User: What is the target, and where on it is the site?

Model: It is dienelactone hydrolase from Enterobacteriaceae, possibly just one domain of it. The site spans several strands and the neighboring helices and loops. All structures and binding outcomes discussed here come from computation, not from experimental measurement.

User: The target sequence is: MKHIQIRNSDMAWHIAANIQFPPNFDESKQYPAIISVHPFGSCKEQTSGNIYGKALAEKGYVVLAYDASFQGESGGEPRWIEDPTQRVEDISRVIDYAVTLPYVDAERIGVLGVCGGGWLCH

The starting binder, a 68-residue minibinder, is: SFEKMLDDFLEIFDMLAKEFGVDEEEVEEQKEKIKKAARNGFAQFKLQKSDGFYIYLYLYFYGRFLKN

What does I12L/Y56V do?

Model: Binder Ile12 is in the first helix and Tyr56 in the second strand. Neither has assignable contacts, because the starting design has no reliable placement on the target. The mutant ranks about the same and is equally hard to place, so the start remains the working design.

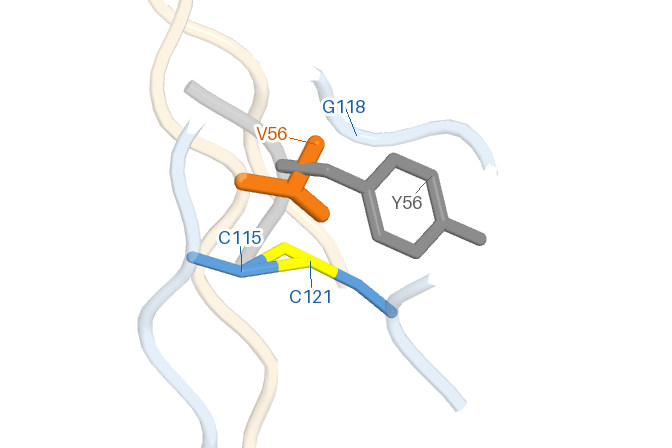
Y56V near target Cys115, Gly118 and Cys121, with the old side chain gray, the new one orange and target residues blue. Dashes in these pictures mark polar contacts in a single prediction; the text counts only contacts that most of the models share.

User: What about F9Y, in the first helix?

Model: Phe9 has no known partners either. Adding a hydroxyl to its ring leaves predicted binding about level and the pose uncertain, so it is not kept.

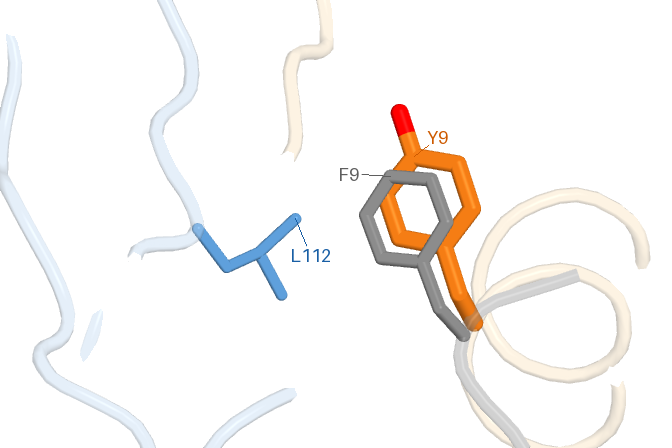
F9Y beside target Leu112.

User: And D8Q/I12L/L59H?

Model: These alter Asp8 and Ile12 in the first helix and Leu59 in the second strand, all without defined contacts. The mutant ranks lower and is dropped. It still lacks a dependable pose, so contacts cannot explain why.

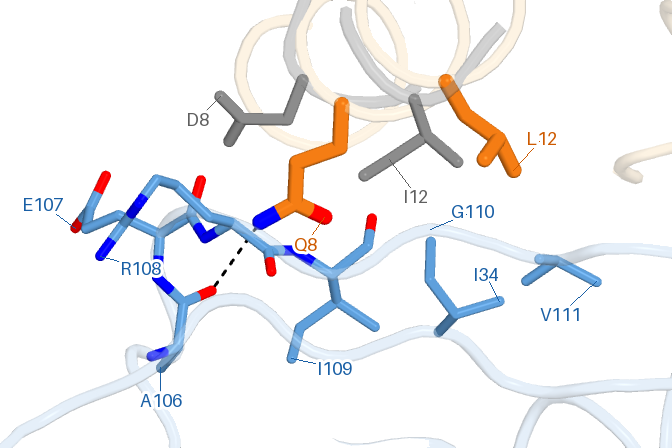
D8Q/I12L near target Ile34 and Ala106 through Val111, with the old binder laid onto the new pose.

User: What happens with F9M/I55L?

Model: Helix residue Phe9 and strand residue Ile55 start without assignable partners. The pair is predicted to improve binding and becomes the working design. A credible pose emerges, with Met9 against target Ile34, Gly110 and Leu112, and Leu55 grazing target Val114, Cys115 and Gly116. Flexible methionine may fit this nonpolar surface better than a rigid ring, though neither substitution is isolated.

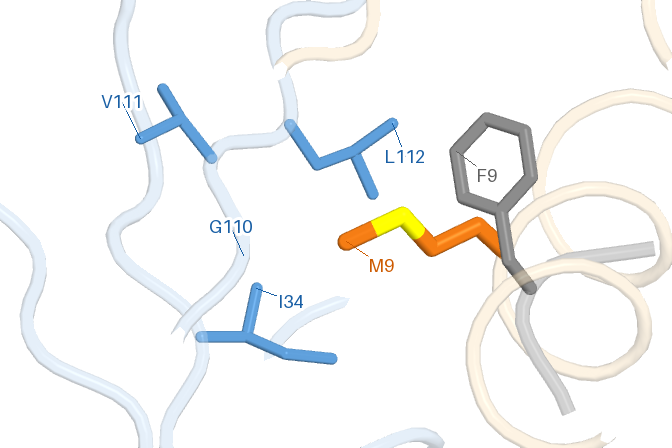
F9M among target Ile34, Gly110, Val111 and Leu112.

User: How does R64M fare?

Model: Arg64, in a binder loop, forms a salt bridge with target Glu107. Replacing it is predicted to be damaging, so arginine stays. Met64 finds no lasting partner, and binder Met5 loses target Ile34. The missing charge pair is the likely cost.

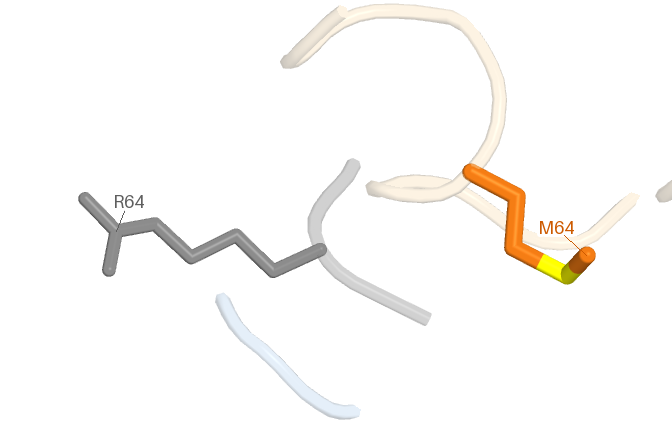
R64M, with the old binder laid onto the new pose and no target residue near enough to draw.

User: What about L59Q?

Model: Binder Leu59 only brushes target Val111 and Leu112. Predicted binding is far weaker, and the mutant is discarded. The complex no longer has a trustworthy pose. A polar amide may suit this greasy spot poorly or unsettle the binder's own core, consistent with the lower-ranking mutant that carried His59.

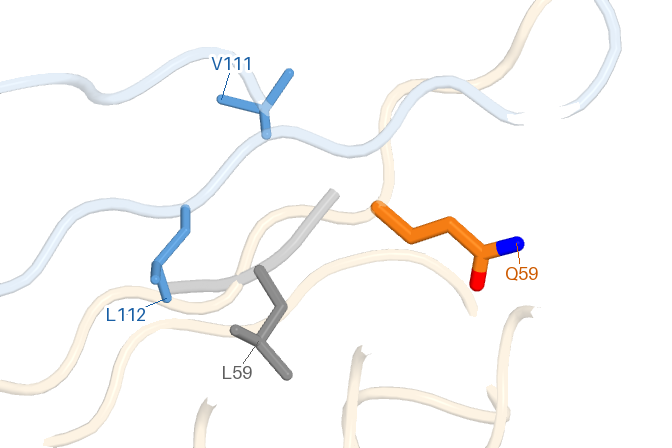
L59Q near target Val111 and Leu112, with the mutant laid onto the earlier design's pose.

User: What does F53R/Y58I/Y62H do?

Model: In the binder strand, Phe53 rests on target Gly117, while Tyr58 contacts target Val111 and pairs its backbone with Gly113. Loop residue Tyr62 lies against target Ile95 and Ile109, with a backbone hydrogen bond to the latter.

The mutant ranks higher and becomes the working design. Arg53 reaches target Gly118 and Trp119, Ile58 meets Val37 and Gly113, and His62 keeps tyrosine's partners. Both backbone bonds survive. Binder Tyr56 and Leu57 gain target Phe40 and Val114 respectively, though Met5 and Phe20 each lose some packing. The strand may sit better overall, but no single substitution can take the credit.

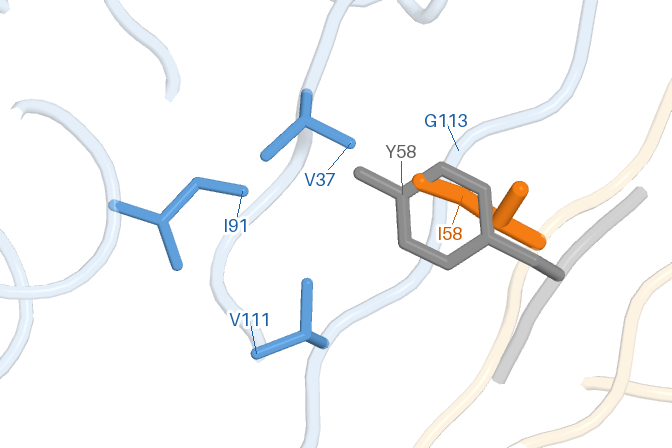
Y58I among target Val37, Ile91, Val111 and Gly113.

User: And R53I on its own?

Model: Binder Arg53 lies against target Gly118 and Trp119. The substitution is predicted to impair binding and is not kept. Ile53 holds no steady contact, and binder Tyr54 and Ile58 lose some packing, although Phe20 regains target Gly116. Arginine's reach and flat, charged tip probably suit the tryptophan better than a short branched chain does.

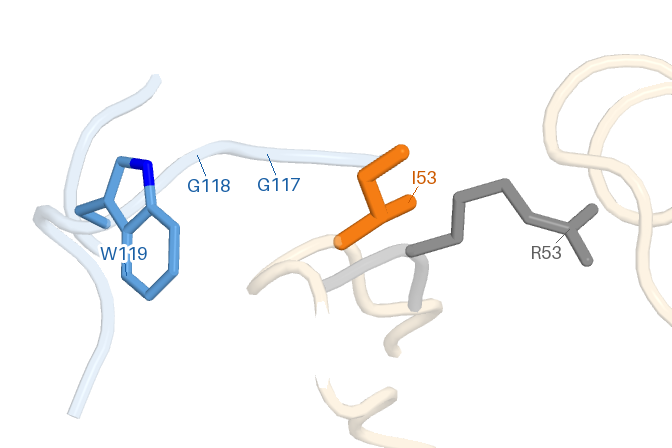
R53I near target Gly117, Gly118 and Trp119.

User: What about K4R/L16R/Y56D?

Model: In the binder helix, Lys4 skims target Tyr61, and Leu16 contacts target Tyr52 and Val114. Binder Tyr56 covers target Pro39, Phe40 and Cys115, pairing its backbone with Cys115.

The set is predicted to be tolerated, without displacing the working design. Arg4 behaves like lysine. Arg16 keeps Val114 and forms a salt bridge with target Glu45, while Asp56 retains only Pro39 and the backbone bond. The new charge pair may offset lost aromatic packing.

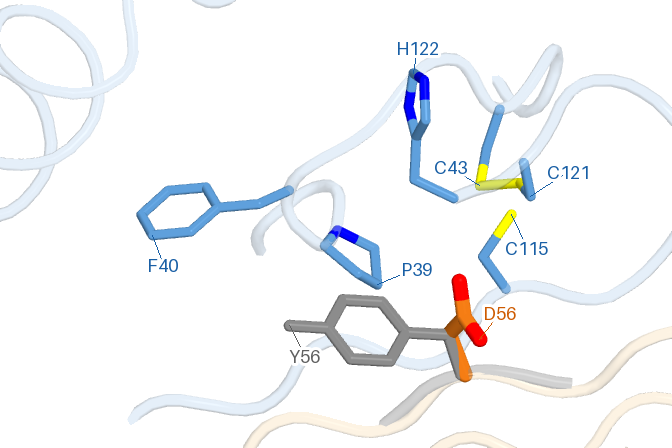
Y56D near target Pro39, Phe40, Cys43 and Cys115.

User: How does E11I/R53K/L55I do?

Model: Binder helix residue Glu11 forms a salt bridge with target Lys59. Arg53 contacts target Gly118 and Trp119, and Leu55 grazes Val114 through Gly116. The mutant is predicted to destabilize the complex and is set aside. Ile11 touches Lys59 without pairing charges, Lys53 has no stable partner, and Ile55 slips off Val114. Any of these could matter, but positive charge alone apparently cannot reproduce Arg53's contacts.

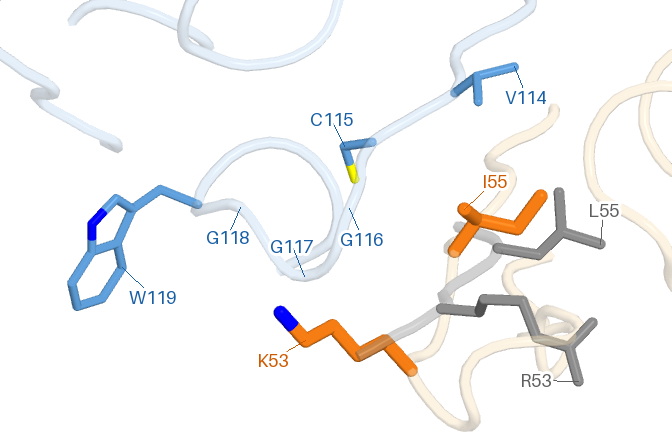
L55I/R53K along target Val114 through Trp119.

User: And E11D/L16R/Y56D?

Model: Binder Glu11 pairs with target Lys59, Leu16 touches Tyr52 and Val114, and Tyr56 covers Pro39, Phe40 and Cys115. The ranking hardly moves, so the working design stands. Asp11 preserves the salt bridge, Arg16 hydrogen-bonds to target Tyr52, and Asp56 gives up Phe40 but bonds to target Ser42. Binder Asp8 also pairs with Lys59. Again, polar gains may balance lost packing.

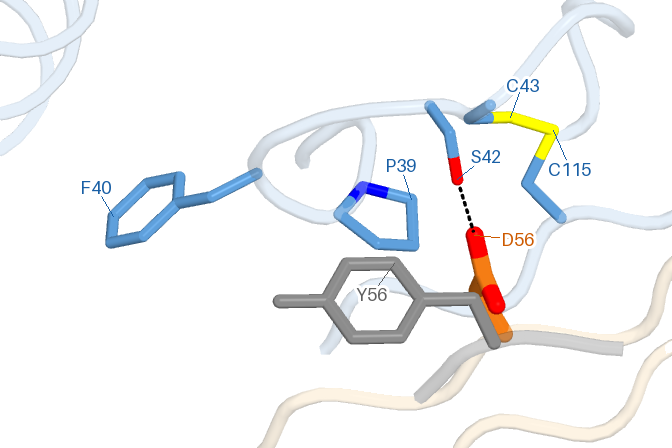
Y56D near target Pro39, Phe40, Ser42 and Cys115.

User: What does L16A do?

Model: It trims the binder leucine that meets target Tyr52 and Val114. This is predicted to be advantageous and is carried forward. Ala16 keeps only Tyr52, and binder Leu57 and Ile58 lose some packing. Along the helix, however, Ile12 gains target Leu112, Met15 gains Ala55, and Glu19 hydrogen-bonds to Tyr52. A small side chain probably lets the helix settle closer, although the arginine mutants suggest a long, flexible one can be accommodated.

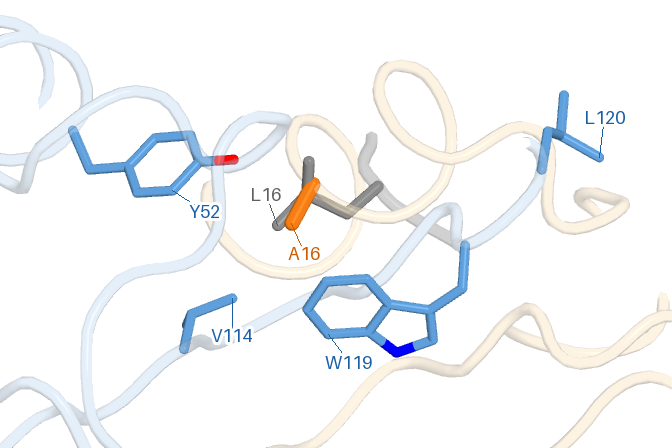
L16A near target Tyr52, Val114, Trp119 and Leu120.

User: What about F45H/Y54W/Y56D?

Model: Phe45, in the binder's first strand, has no persistent target contact. Tyr54 lies on target Gly116 and Gly117, and Tyr56 on Pro39 and Phe40. Their backbones pair with Gly117 and Cys115 respectively.

Predicted binding is weaker, so none is adopted. His45 stays uninvolved, Trp54 adds Cys115, and Asp56 keeps only its backbone bond. The helix contacts of Met15 and Glu19 with target Ala55 and Tyr52 disappear. Losing the ring at 56 without Arg16 alongside may contribute, as may a disturbed binder fold.

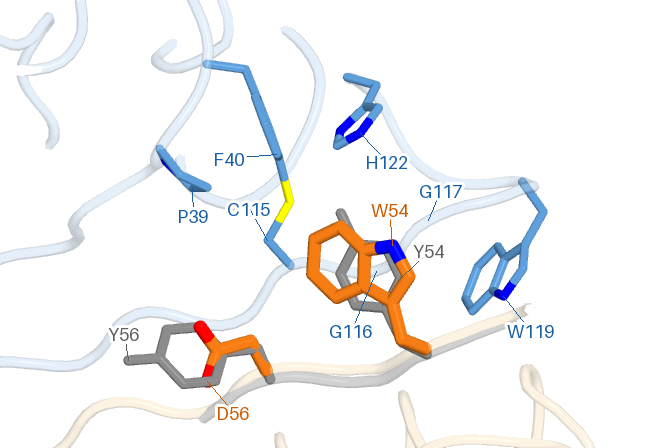
Y54W/Y56D near target Pro39, Phe40 and Cys115 through Gly117.

User: How does F20M/F65Q fare?

Model: Binder helix residue Phe20 touches target Glu45 and Gly116, and loop residue Phe65 touches Arg108 and Ile109. The pair is predicted to be tolerated but is not kept. Met20 lies on Gly116 and Gly117, Gln65 disengages, and packing elsewhere reshuffles. Neither ring appears essential.

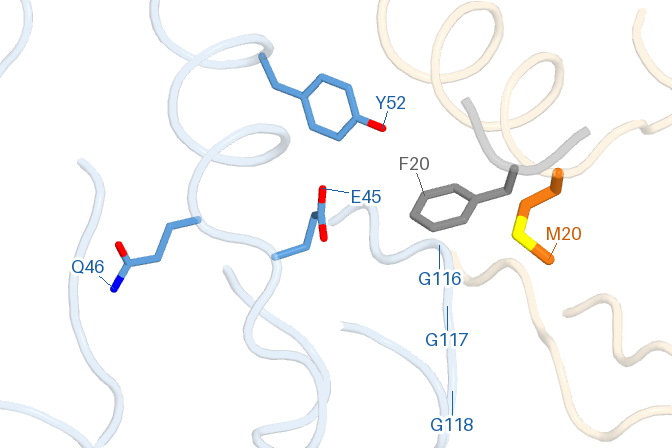
F20M near target Glu45, Tyr52, Gly116 and Gly117.

User: And D8L/M9F/F20L?

Model: Binder Asp8 contacts target Lys59 and hydrogen-bonds to Tyr61. Met9 sits on target Ile34, Gly110 and Leu112, and Phe20 on Glu45 and Gly116. The mutant ranks far lower and is rejected. No reliable pose remains, which echoes the earlier designs with a ring at position 9. Removing Asp8's hydrogen bond or changing Phe20 could also contribute.

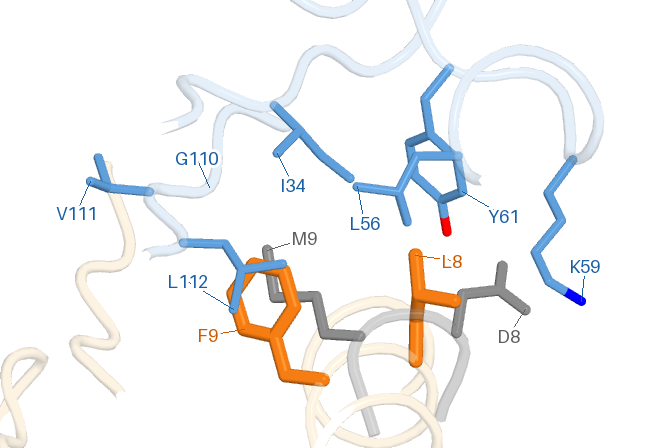
M9F/D8L near target Ile34, Lys59, Tyr61 and Leu112.

User: What about I58Y/F65L?

Model: Binder Ile58 touches target Pro39 and pairs its backbone with Gly113, while Phe65 contacts Arg108 and Ile109. Predicted binding is essentially unchanged, as is the working design. Tyr58 lies on target Val111 and Gly113 with the backbone bond intact, and Leu65 retains Arg108. Position 58 seems to accept either side chain, perhaps because its backbone does much of the work.

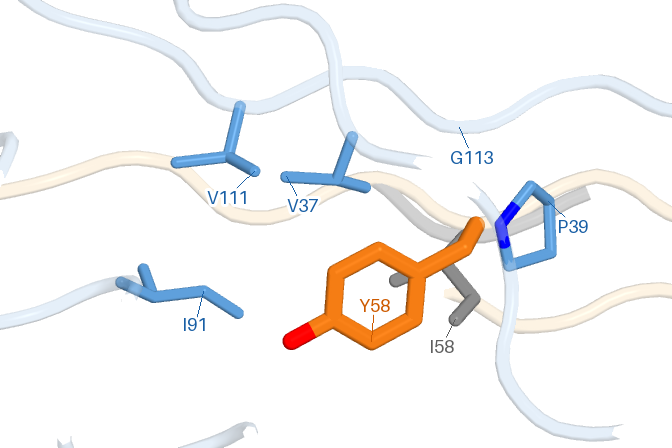
I58Y among target Val37, Pro39, Val111 and Gly113.

User: What happens with L55R?

Model: Binder Leu55 makes only glancing contact with target Val114 through Gly116. The substitution is predicted to destabilize the complex severely, so leucine stays. Arg55 touches Gly116, but binder Phe20 loses that residue, and Tyr56 and Ile58 both lose target Pro39. A long, charged side chain in this nonpolar spot probably disturbs how the strand sits.

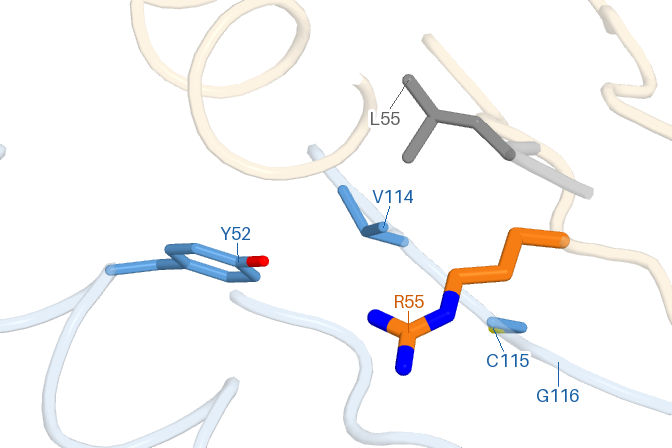
L55R near target Tyr52, Val114, Cys115 and Gly116.

User: How does Y54W/L57I/L59I do?

Model: Binder Tyr54 rests on target Gly116 and Gly117, while Leu57 and Leu59 lightly touch the stretch from Val111 to Val114. The set is predicted to stabilize the complex and becomes the working design.

Trp54 adds target Phe40 and Cys115 while keeping its backbone bond. Both isoleucines press on target Leu112, and Ile57 also on Val114. Binder Tyr60 and Phe61 gain target Ile91 and Gly110 respectively. A broader ring and strand-favoring branched residues plausibly tighten the fit, but Trp54 also appeared in a lower-ranking mutant, so its own share is unclear.

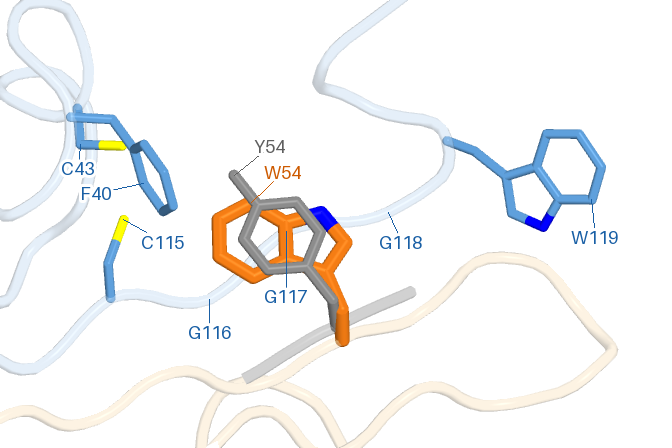
Y54W near target Phe40, Cys43 and Cys115 through Trp119.

User: And D7N/A37E/Y56D?

Model: Asp7 and Ala37, in the binder's first and second helices, have no steady target partners. Tyr56 covers target Pro39 and Phe40. The mutant is predicted to be highly damaging and is dropped. Asn7 and Glu37 remain off the interface. Asp56 keeps Pro39 and its backbone bond but loses Phe40, and binder Glu11, Met15 and Phe20 lose packing. Since Asp56 was tolerated alongside Arg16, its cost may depend on context, and Glu37 could also strain the binder's fold.

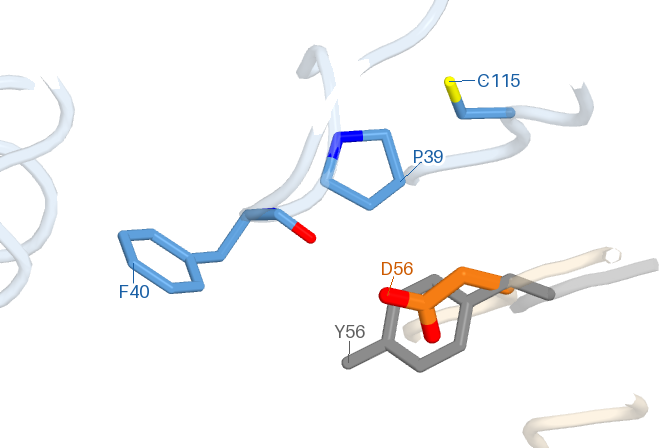
Y56D near target Pro39, Phe40 and Cys115.

User: Which design comes out best overall?

Model: The one carrying F9M/L16A/F53R/Y54W/I55L/L57I/Y58I/L59I/Y62H. It ranks far higher than the start, and its interface is confidently predicted.

Its sequence is: SFEKMLDDMLEIFDMAAKEFGVDEEEVEEQKEKIKKAARNGFAQFKLQKSDGRWLYIIIYFHGRFLKN

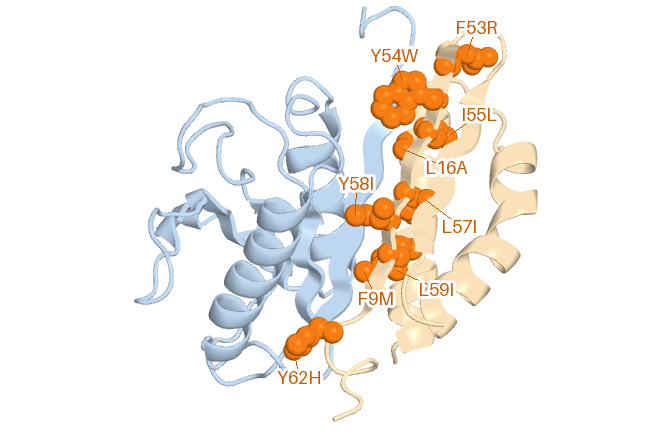
The whole final complex, with the target pale blue, the binder pale orange and side chains that differ from the start as orange spheres.

User: So what does this target want from a binder?

Model: The predictions favor a strand that extends the target's sheet, with a helix packed alongside. Binder positions 54, 56, 58, 60 and 62 make backbone hydrogen bonds to target Gly117, Cys115, Gly113, Val111 and Ile109 respectively. The favored side chains are aromatics at 54 and 56 near target Phe40, leucine at 55, and isoleucines at 57 and 59 against target Leu112. Arginine is preferred at 53 and 64, although neither holds a steady contact in the final model.

On the helix, they favor flexible Met9, nonpolar Ile12 and Met15, and small Ala16. Polar partners line the edges: Asp8 for target Tyr61, an acid at 11 for target Lys59, and Glu19 for target Thr47 and Tyr52. Side chains at 20, 58 and 65 appear more forgiving.

The clearest things to avoid are charge at 55 and polar groups at 59, even where the existing contacts look slight. A ring at 9 and aspartate at 56 also look risky, though that evidence comes mostly from combined substitutions.